A protein surface that mixes charged side chains, nonpolar patches and exposed backbone poses a difficult chemical problem. A binder must displace water from all three, and any polar group it buries needs a new partner. Our site is such a surface, built from helix, strands and loops of a type II toxin-antitoxin system PemK/MazF family toxin from Aureimonas. Nothing here is measured experimentally: the structures and binding effects are all computational predictions.

The target sequence is: MLTAISSATLLRRSPSGTAKRTRRATPIFRRGDIVRVPFPFVETNRTRNRPGLVVSNGTTSSRFGLLWVVMITGAGHEPWPEDVDVGPSHADFGLAIPSRIRVAKIAAISASQASLVGQIDKTILDAVMKRVRAIVGLD

The starting binder, a nanobody (VHH) of 117 residues, is: QVQLQESGGGLVQPGGSLRLSCAASGSTSSISTMGWYRQAPGKQRELVAAIYDNGNTDYADSVKGRFTISRDNAKNTVYLQMNSLKPEDTAVYYCTAITARRRLAYWGQGTQVTVSS

Here is the predicted structure of the unmutated complex.
């Protein structure tokens, strides 16, 4: 008897053992992590792998597989009013060059496509979150 | 503290191969991500390859298919096999490591790779 296999088969495609050779799950990212992600550029309708800062909490990653990521750009670019300078400790955070956090450029990115680069310090993270709150109208 | 020691750099002809190694020592128990960056004269430091805790890797587009990153977790060592080398691969190559718990990044002092005829 052929059941309605196509839809039911999709629902039964749990990896019953074929995925047992999988090495490890994607790390659970948290607010303050610097990640490398395929960041979308609206101006060009393309994505590019760039550093970004996670501003969502770990629940967003663990429940939905998503990160809210603000773009990190080189400090040589023209600054925007909402930018936060990373400062002289950029290498300690995993950033190879002097950098700015461009808070106004935010994207929702699949956590499975993110790779850990480092973590920002609390002072800089607090400055970023202050700007995020202002942008979304929560102050 | 983590110390990183690169080795394997040198002079090679176009089309040749080199294998870079980077051994981590010190407080290595929580190293998560290891990788390689490079910096050519007059250019910004750029990612070459990274290997992550979950076994995934990332490569710069310019090196895909030619370079292979691997790691030996028991030795806290990362390797970069560089094949089909081109003059534009000439740079100082830096090893990096990131600790999982504190997310601190460590950098080696760099090793020169020169590709010329």
């Amino acid at each position: 008897m052929l059941t309605a296999i196509s839809s039911a088969t999709l629902l039964r495609r749990s990896p019953s053992g074929t995925a047992k050779r999988t090495r490890r799950a994607t790390p659970i990212f948290r607010r303050g992590d610097i990640v490398r992600v395929p960041f979308p550029f609206v101006e060009t309708n393309r994505t590019r792998n760039r550093p970004g800062l996670v501003v969502s909490n770990g629940t967003t990653s663990s429940r939905f597989g998503l990160l809210w990521v603000v773009m990190i750009t080189g400090a040589g670019h023209e600054p925007w009013p909402e930018d936060v300078d990373v400062g002289p400790s950029h290498a300690d955070f995993g950033l190879a060059i002097p950098s700015r956090i461009r808070v106004a450029k935010i994207a929702a990115i699949s956590a499975s496509q993110a790779s850990l680069v480092g973590q920002i310090d609390k002072t800089i993270l607090d400055a970023v979150m202050k700007r995020v709150r202002a942008i979304v109208g929560l102050d | 503290q983590v110390q990183l020691q690169e080795s394997g750099g040198g002079l090679v002809q176009p089309g040749g191969s080199l294998r870079l190694s980077c051994a981590a020592s010190g407080s290595t128990s929580s190293i998560s991500t290891m990788g390689w960056y490079r910096q050519a004269p007059g250019k910004q430091r750029e990612l070459v390859a990274a290997i992550y805790d979950n076994g995934n890797t990332d490569y710069a587009d310019s090196v895909k298919g030619r370079f292979t990153i691997s790691r030996d977790n028991a030795k806290n060592t990362v390797y970069l096999q560089m094949n089909s080398l081109k003059p534009e691969d000439t740079a100082v190559y830096y090893c990096t490591a990131i600790t999982a718990r504190r997310r601190l990044a460590y950098w080696g002092q760099g090793t020169q790779v020169t590709v010329s005829s």

Residues are numbered sequentially along each chain, without an antibody numbering scheme. The nanobody has three variable loops, CDR1, CDR2 and CDR3, supported by a framework. At each step a script alters the baseline, meaning the best design so far, and the variant is compared with it. The starting design has no reliably predicted position on the target.

Step 1 changes the binder's threonine 33 to serine in CDR1 and asparagine 54 to glycine in CDR2. Our calculations indicate that the pair disfavors complex formation. Serine lacks threonine's methyl group, while glycine gives up a side chain and frees the backbone. Neither design docks convincingly, so contacts cannot explain the result, and both changes are dropped.

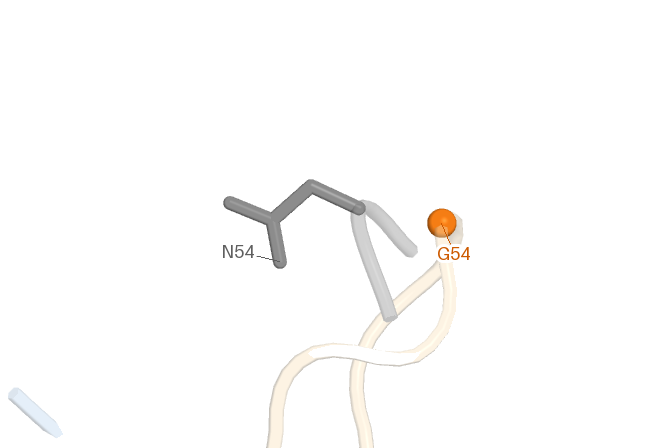
Asparagine 54 to glycine, with the old binder overlaid on the new pose; close-ups show old side chains in gray, new ones in orange and target residues in blue, though none is near enough to draw here. These views use one predicted model apiece and draw its polar contacts as dashes; the discussion ignores those that don't recur across predictions.

In step 2, the variant with serine 32 changed to lysine in CDR1 is predicted to bind worse. A small hydroxyl side chain becomes a long, positive one, but the binder's placement is uncertain with either, so we cannot say what the charge meets. Ser32 stays.

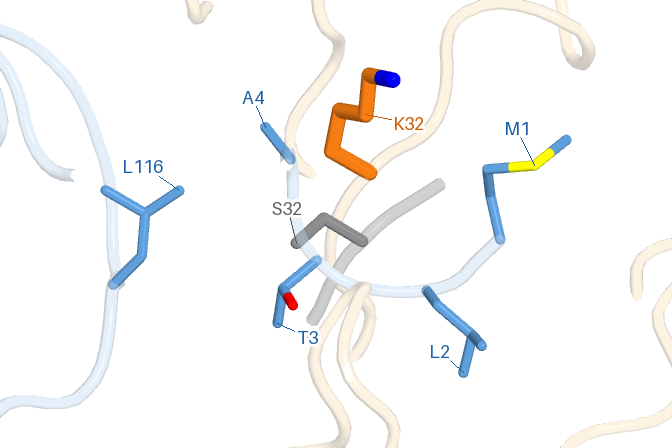
Serine 32 to lysine, with target Met1, Leu2, Thr3, Ala4 and Leu116.

Step 3 takes arginine 103 to threonine in CDR3, and computed binding strength seems lower than for the baseline. The loop loses reach and a positive charge. Without a dependable model of either complex, we cannot tie that loss to a partner on the target. Arg103 is retained.

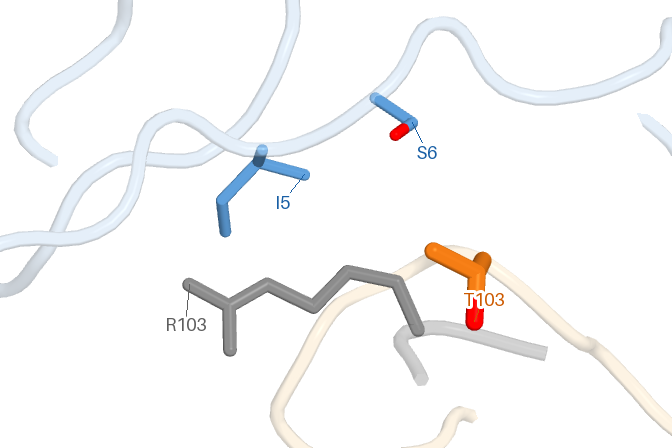
Arginine 103 to threonine, with the old binder overlaid on the new pose and target Ile5 and Ser6 drawn.

Built into the baseline at step 4, isoleucine 98 to proline loosens predicted binding. Proline restricts the backbone and removes an amide hydrogen, which might distort the beginning of CDR3. This is only a chemical inference, since the docking remains unresolved. We keep Ile98.

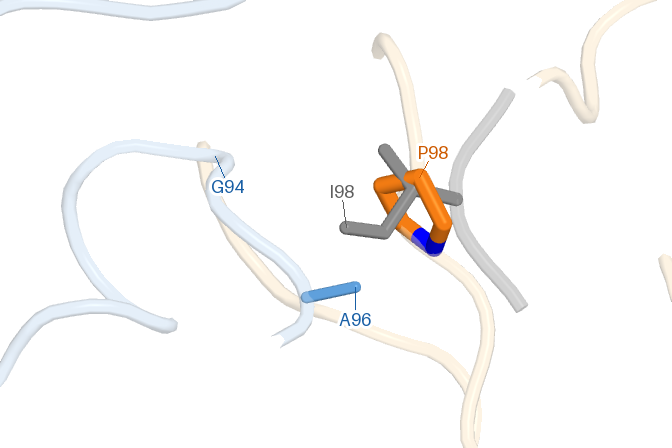
Isoleucine 98 to proline near target Gly94 and Ala96, with the old binder overlaid on the new pose.

In step 5, arginine 101 to tyrosine and leucine 104 to tyrosine are together expected to weaken binding. CDR3 gains two aromatic rings and loses a charge, yet no trustworthy interface emerges. We cannot divide the effect between the two changes, and neither is adopted.

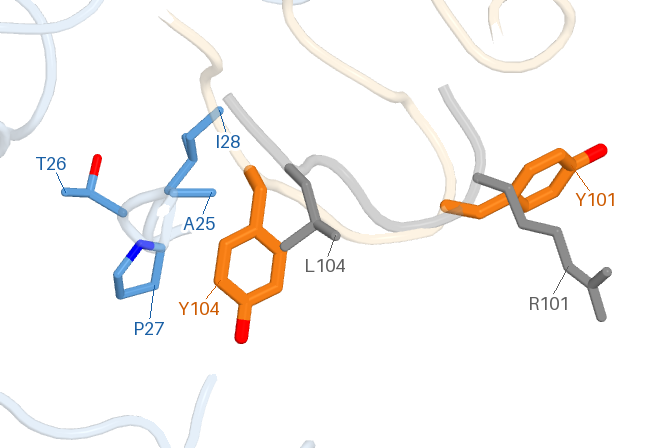
Arginine 101 to tyrosine and leucine 104 to tyrosine beside target Ala25, Thr26, Pro27 and Ile28, with the old binder overlaid on the new pose.

Step 6 changes tyrosine 52 to isoleucine in CDR2, and the predicted verdict is an impaired binder. A flat ring with a hydroxyl gives way to a smaller, branched hydrocarbon. There are no reliable contacts to compare, and Tyr52 remains.

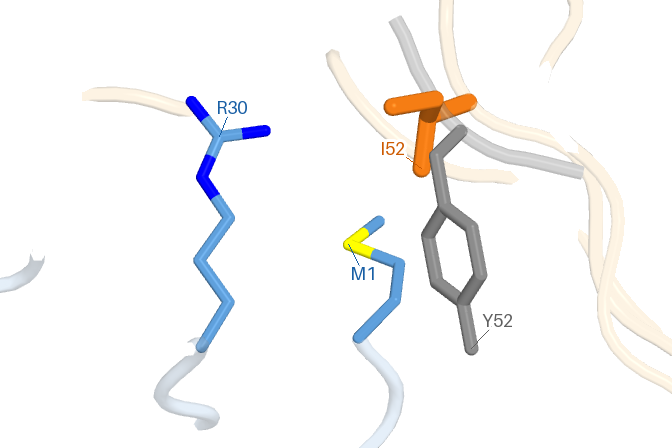
Tyrosine 52 to isoleucine near target Met1 and Arg30, with the old binder overlaid on the new pose.

For step 7, arginine 103 to tyrosine, our calculations indicate less favorable complex formation. Tyrosine preserves much of the bulk that threonine removed at this CDR3 position, which suggests that size alone cannot stand in for arginine. The binding geometry is still undetermined, and the baseline stands.

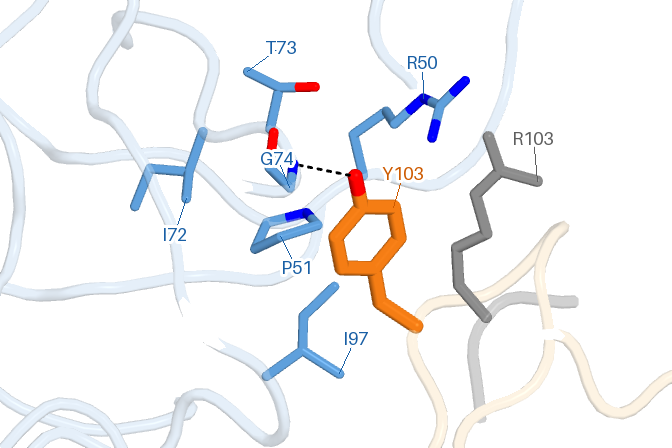
Arginine 103 to tyrosine among target Arg50, Pro51, Ile72, Thr73, Gly74 and Ile97, with the old binder overlaid on the new pose.

Step 8 pairs asparagine 54 to aspartate in CDR2 with arginine 103 to valine in CDR3, and the variant probably binds worse, by prediction. Both changes make the binder more negative, and it again finds no definite seat. Every replacement of Arg103 has fared poorly, although here Asp54 could also be responsible. Both are discarded.

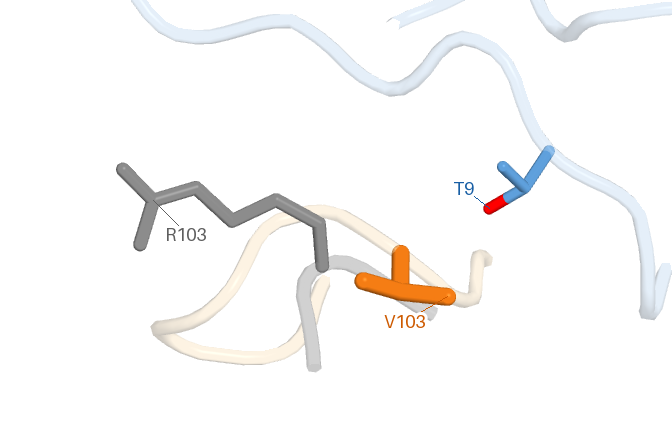
Arginine 103 to valine near target Thr9, with the old binder overlaid on the new pose.

Step 9 combines threonine 33 to serine in CDR1 with threonine 57 to isoleucine in CDR2, and computed binding strength seems far higher than for the baseline. The nanobody now adopts a well-defined pose. Yet its Ser33 makes no consistent contact, and its Ile57 only grazes target Arg36, so direct contacts do not explain so large a gain. Ser33 also appeared in step 1 with a different companion, but neither change has been tested alone on the starting design. Both enter the baseline.

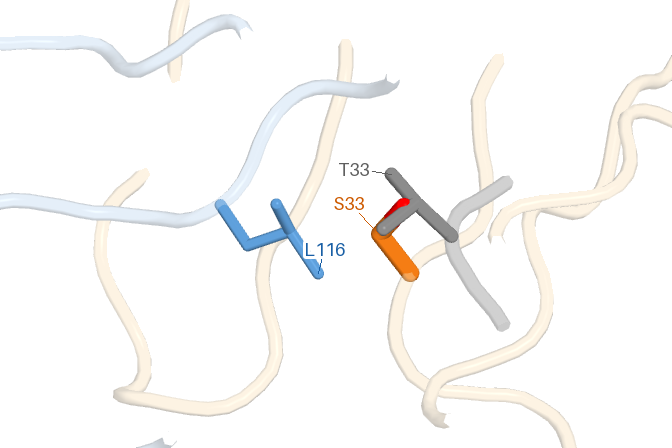
Threonine 33 to serine, with target Leu116.

Introduced together at step 10, tyrosine 52 to lysine and isoleucine 98 to threonine greatly loosen predicted binding. In the baseline, the binder's Tyr52 in CDR2 rests on target Val117, and its Ile98 in CDR3 lies against target Gly118. The variant has no credible pose. Putting a charge and a hydroxyl against this nonpolar stretch of strand plausibly costs packing, though either change could account for the loss. Neither is kept.

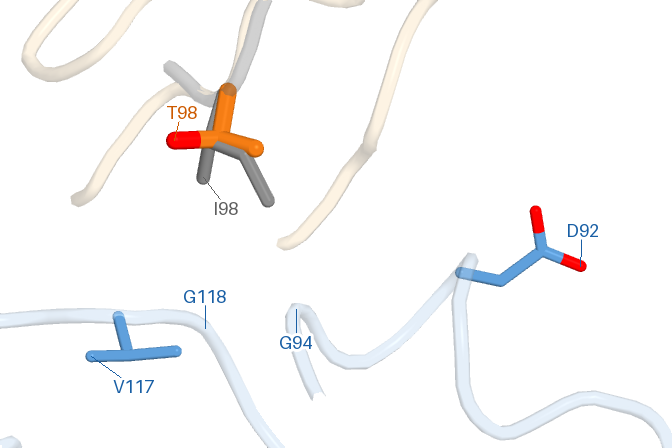
Isoleucine 98 to threonine, with the variant overlaid on the baseline pose and target Asp92, Gly94, Val117 and Gly118 drawn.

In step 11, aspartate 58 to tryptophan in CDR2 is expected to weaken binding sharply. The binder's Asp58 sits against target Arg36 and forms a salt bridge, a close pairing of opposite charges. With tryptophan, the defined pose disappears. An aromatic ring can stack on arginine, but here it apparently cannot replace the negative charge, and its bulk may also interfere. Asp58 stays.

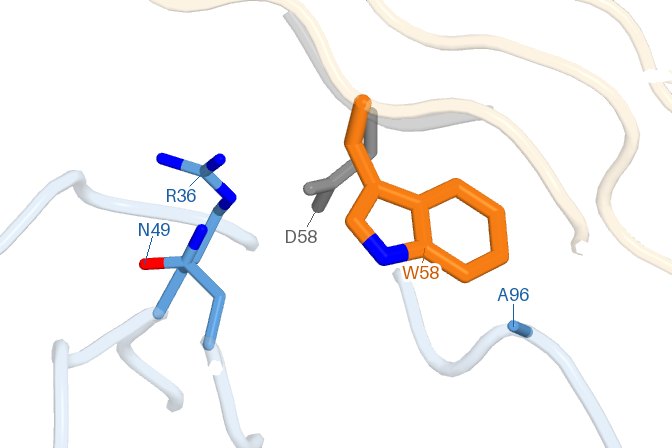
Aspartate 58 to tryptophan, with the variant overlaid on the baseline pose and target Arg36, Asn49 and Ala96 drawn.

Step 12 changes leucine 104 to lysine in CDR3, and the predicted verdict is an improved binder. Leucine had no lasting contact with the target. Lysine lies against target Phe93 and forms a salt bridge with target Asp121, so both its hydrocarbon stem and its charged tip seem useful. The pose also shifts. The binder's Arg103 gains packing with target Asp33 and a backbone-to-backbone hydrogen bond with target Gln119, while its framework Gln44 moves from target Pro98 to His90. The benefit may therefore extend beyond the new charge pair. Lys104 joins the baseline.

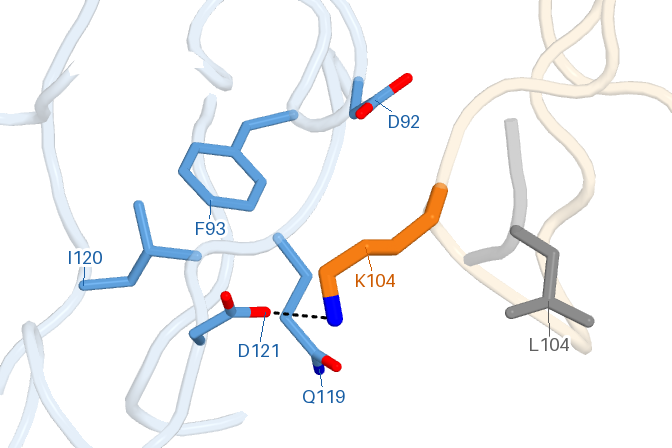
Leucine 104 to lysine, with target Asp92, Phe93, Gln119, Ile120 and Asp121.

At step 13, tyrosine 52 to methionine, our calculations indicate that complex formation is disfavored. In the current baseline this CDR2 tyrosine only brushes target Arg36, Ser115, Leu116 and Val117. Methionine settles more closely on Ser115 and Val117, but the pose moves, and the binder's framework Tyr37 loses its hydrogen bond to the backbone of target Gly94. Closer local packing may thus come at a cost elsewhere. Given the isoleucine and lysine variants too, the ring may help position the binder. Tyr52 is retained.

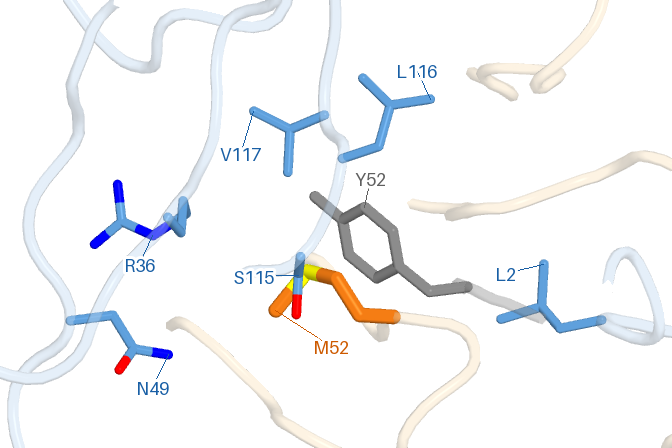
Tyrosine 52 to methionine, with target Leu2, Arg36, Asn49, Ser115, Leu116 and Val117.

In step 14, the variant with serine 33 changed to arginine in CDR1 is predicted to bind better. Where serine made no regular contact, arginine reaches across to hydrogen-bond with the backbone of target Gly94 and lie against target Val117. Its length and hydrogen-bond donors appear suited to a backbone carbonyl that a short side chain does not reach. Nearby, the binder's Tyr52 gains packing on target Ser115 and Val117, and its Ile98 on target Leu116. Arg33 is carried forward.

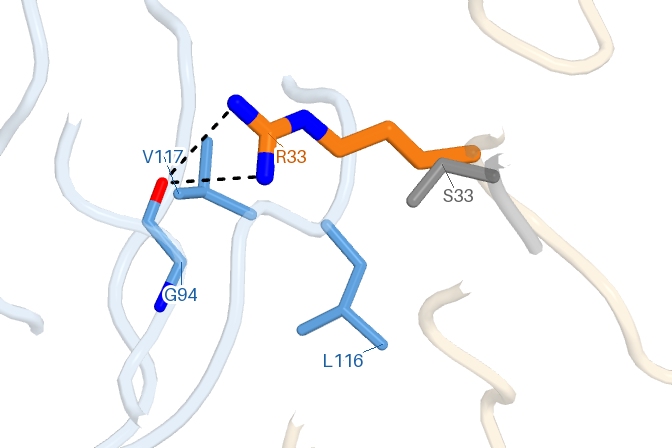
Serine 33 to arginine, with target Gly94, Leu116 and Val117.

Step 15 takes serine 32 to threonine in CDR1, and computed binding strength seems level with the baseline. Either residue makes only glancing contact with target Leu116, so the added methyl group appears to find little to do. We keep Ser32.

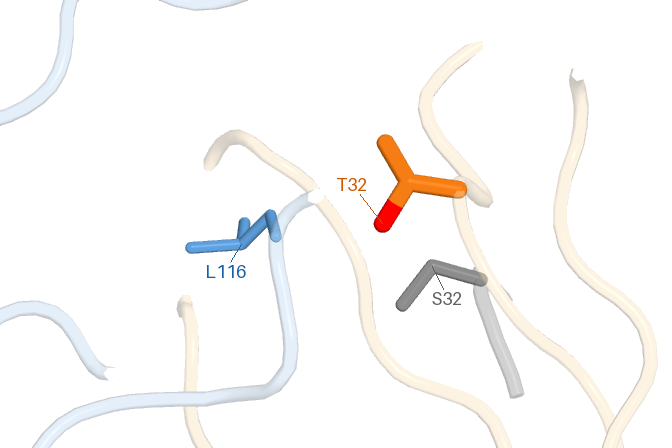
Serine 32 to threonine, with target Leu116.

Built into the baseline at step 16, serine 29 to phenylalanine leaves predicted binding about the same. Neither side chain at this CDR1 position engages the target consistently. A large nonpolar ring presumably offers little unless it has a surface to cover, and Ser29 remains.

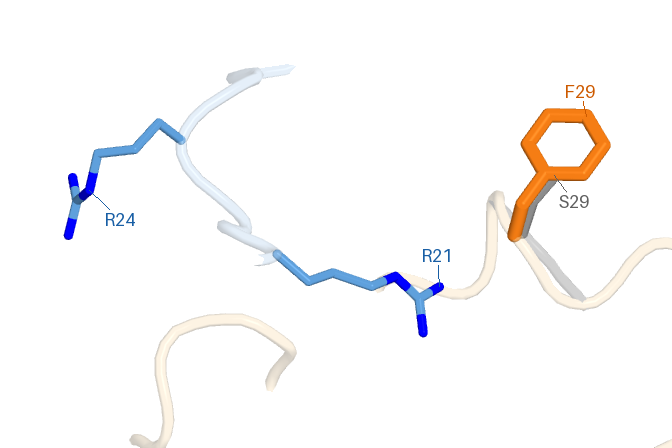
Serine 29 to phenylalanine, with target Arg21 and Arg24.

In step 17, isoleucine 57 to threonine restores the original CDR2 residue and is expected to leave binding essentially as is. The isoleucine's faint contact with target Arg36 gives way to a hydrogen bond from the binder's backbone, while the binder's Asn56 loses its packing on the same arginine. These effects may offset each other. Ile57 stays in the baseline, although it seems dispensable in this background, whatever it contributed in step 9.

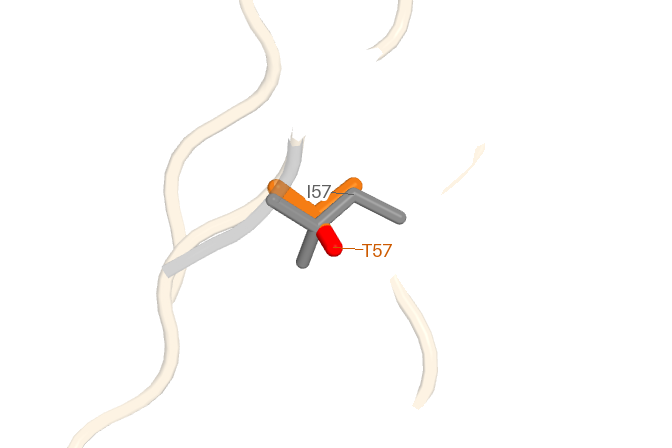
Isoleucine 57 to threonine, with no target residue near enough to draw.

The best design overall is the one from step 14. Relative to the start, it carries threonine 33 to arginine (by way of serine), threonine 57 to isoleucine and leucine 104 to lysine. It is predicted to bind far better than the starting nanobody, with a confidently modelled interface.

Its sequence is: QVQLQESGGGLVQPGGSLRLSCAASGSTSSISRMGWYRQAPGKQRELVAAIYDNGNIDYADSVKGRFTISRDNAKNTVYLQMNSLKPEDTAVYYCTAITARRRKAYWGQGTQVTVSS

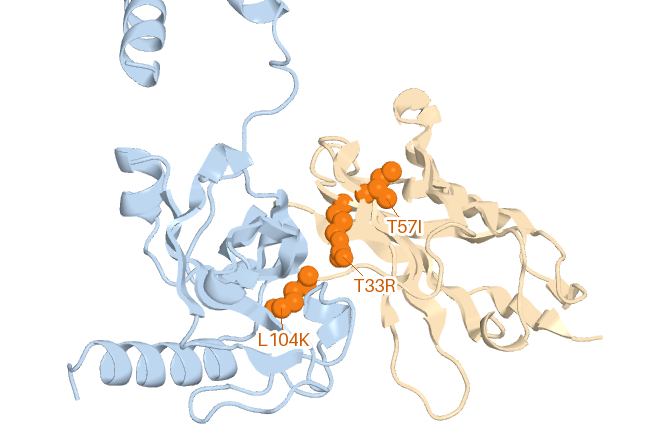
The whole final complex, with the target in pale blue, the binder in pale orange and side chains that differ from the start as orange spheres.

For this target, the predictions favor charges matched to particular partners, with Asp58 of the binder facing target Arg36 and Lys104 facing target Asp121. The binder's Arg103 forms a salt bridge with target Asp33 and hydrogen-bonds to the backbone of target Ile28, despite lying near the like charge of target Arg30. Its replacements all fared worse, though they were tried before any pose was defined.

Along the target strand from Ser115 to Gly118, the models favor an aromatic ring at binder position 52 and a branched nonpolar side chain at 98, with the binder's Asn54 hydrogen-bonding to Ser115. Position 33 benefits from a long hydrogen-bond donor that reaches the backbone of target Gly94.

The framework also carries part of the modelled interface, although no step tests it. The binder's Tyr37, Gln44, Arg45, Leu47 and Trp107, together with Ala105 of CDR3, cover the target's helix and loop from His90 to Ala96 through packing and hydrogen bonds, many involving backbone.

The predictions argue against trading the binder's Asp58 for a bulky neutral residue, removing the ring at 52, stripping the charge from 103, or placing proline at 98 or lysine at 32. They offer no reward for extra nonpolar bulk at 29, 32 or 57 once the interface is established. What they favor there is keeping the existing packing while giving idle side chains the reach and chemistry to meet an available polar partner.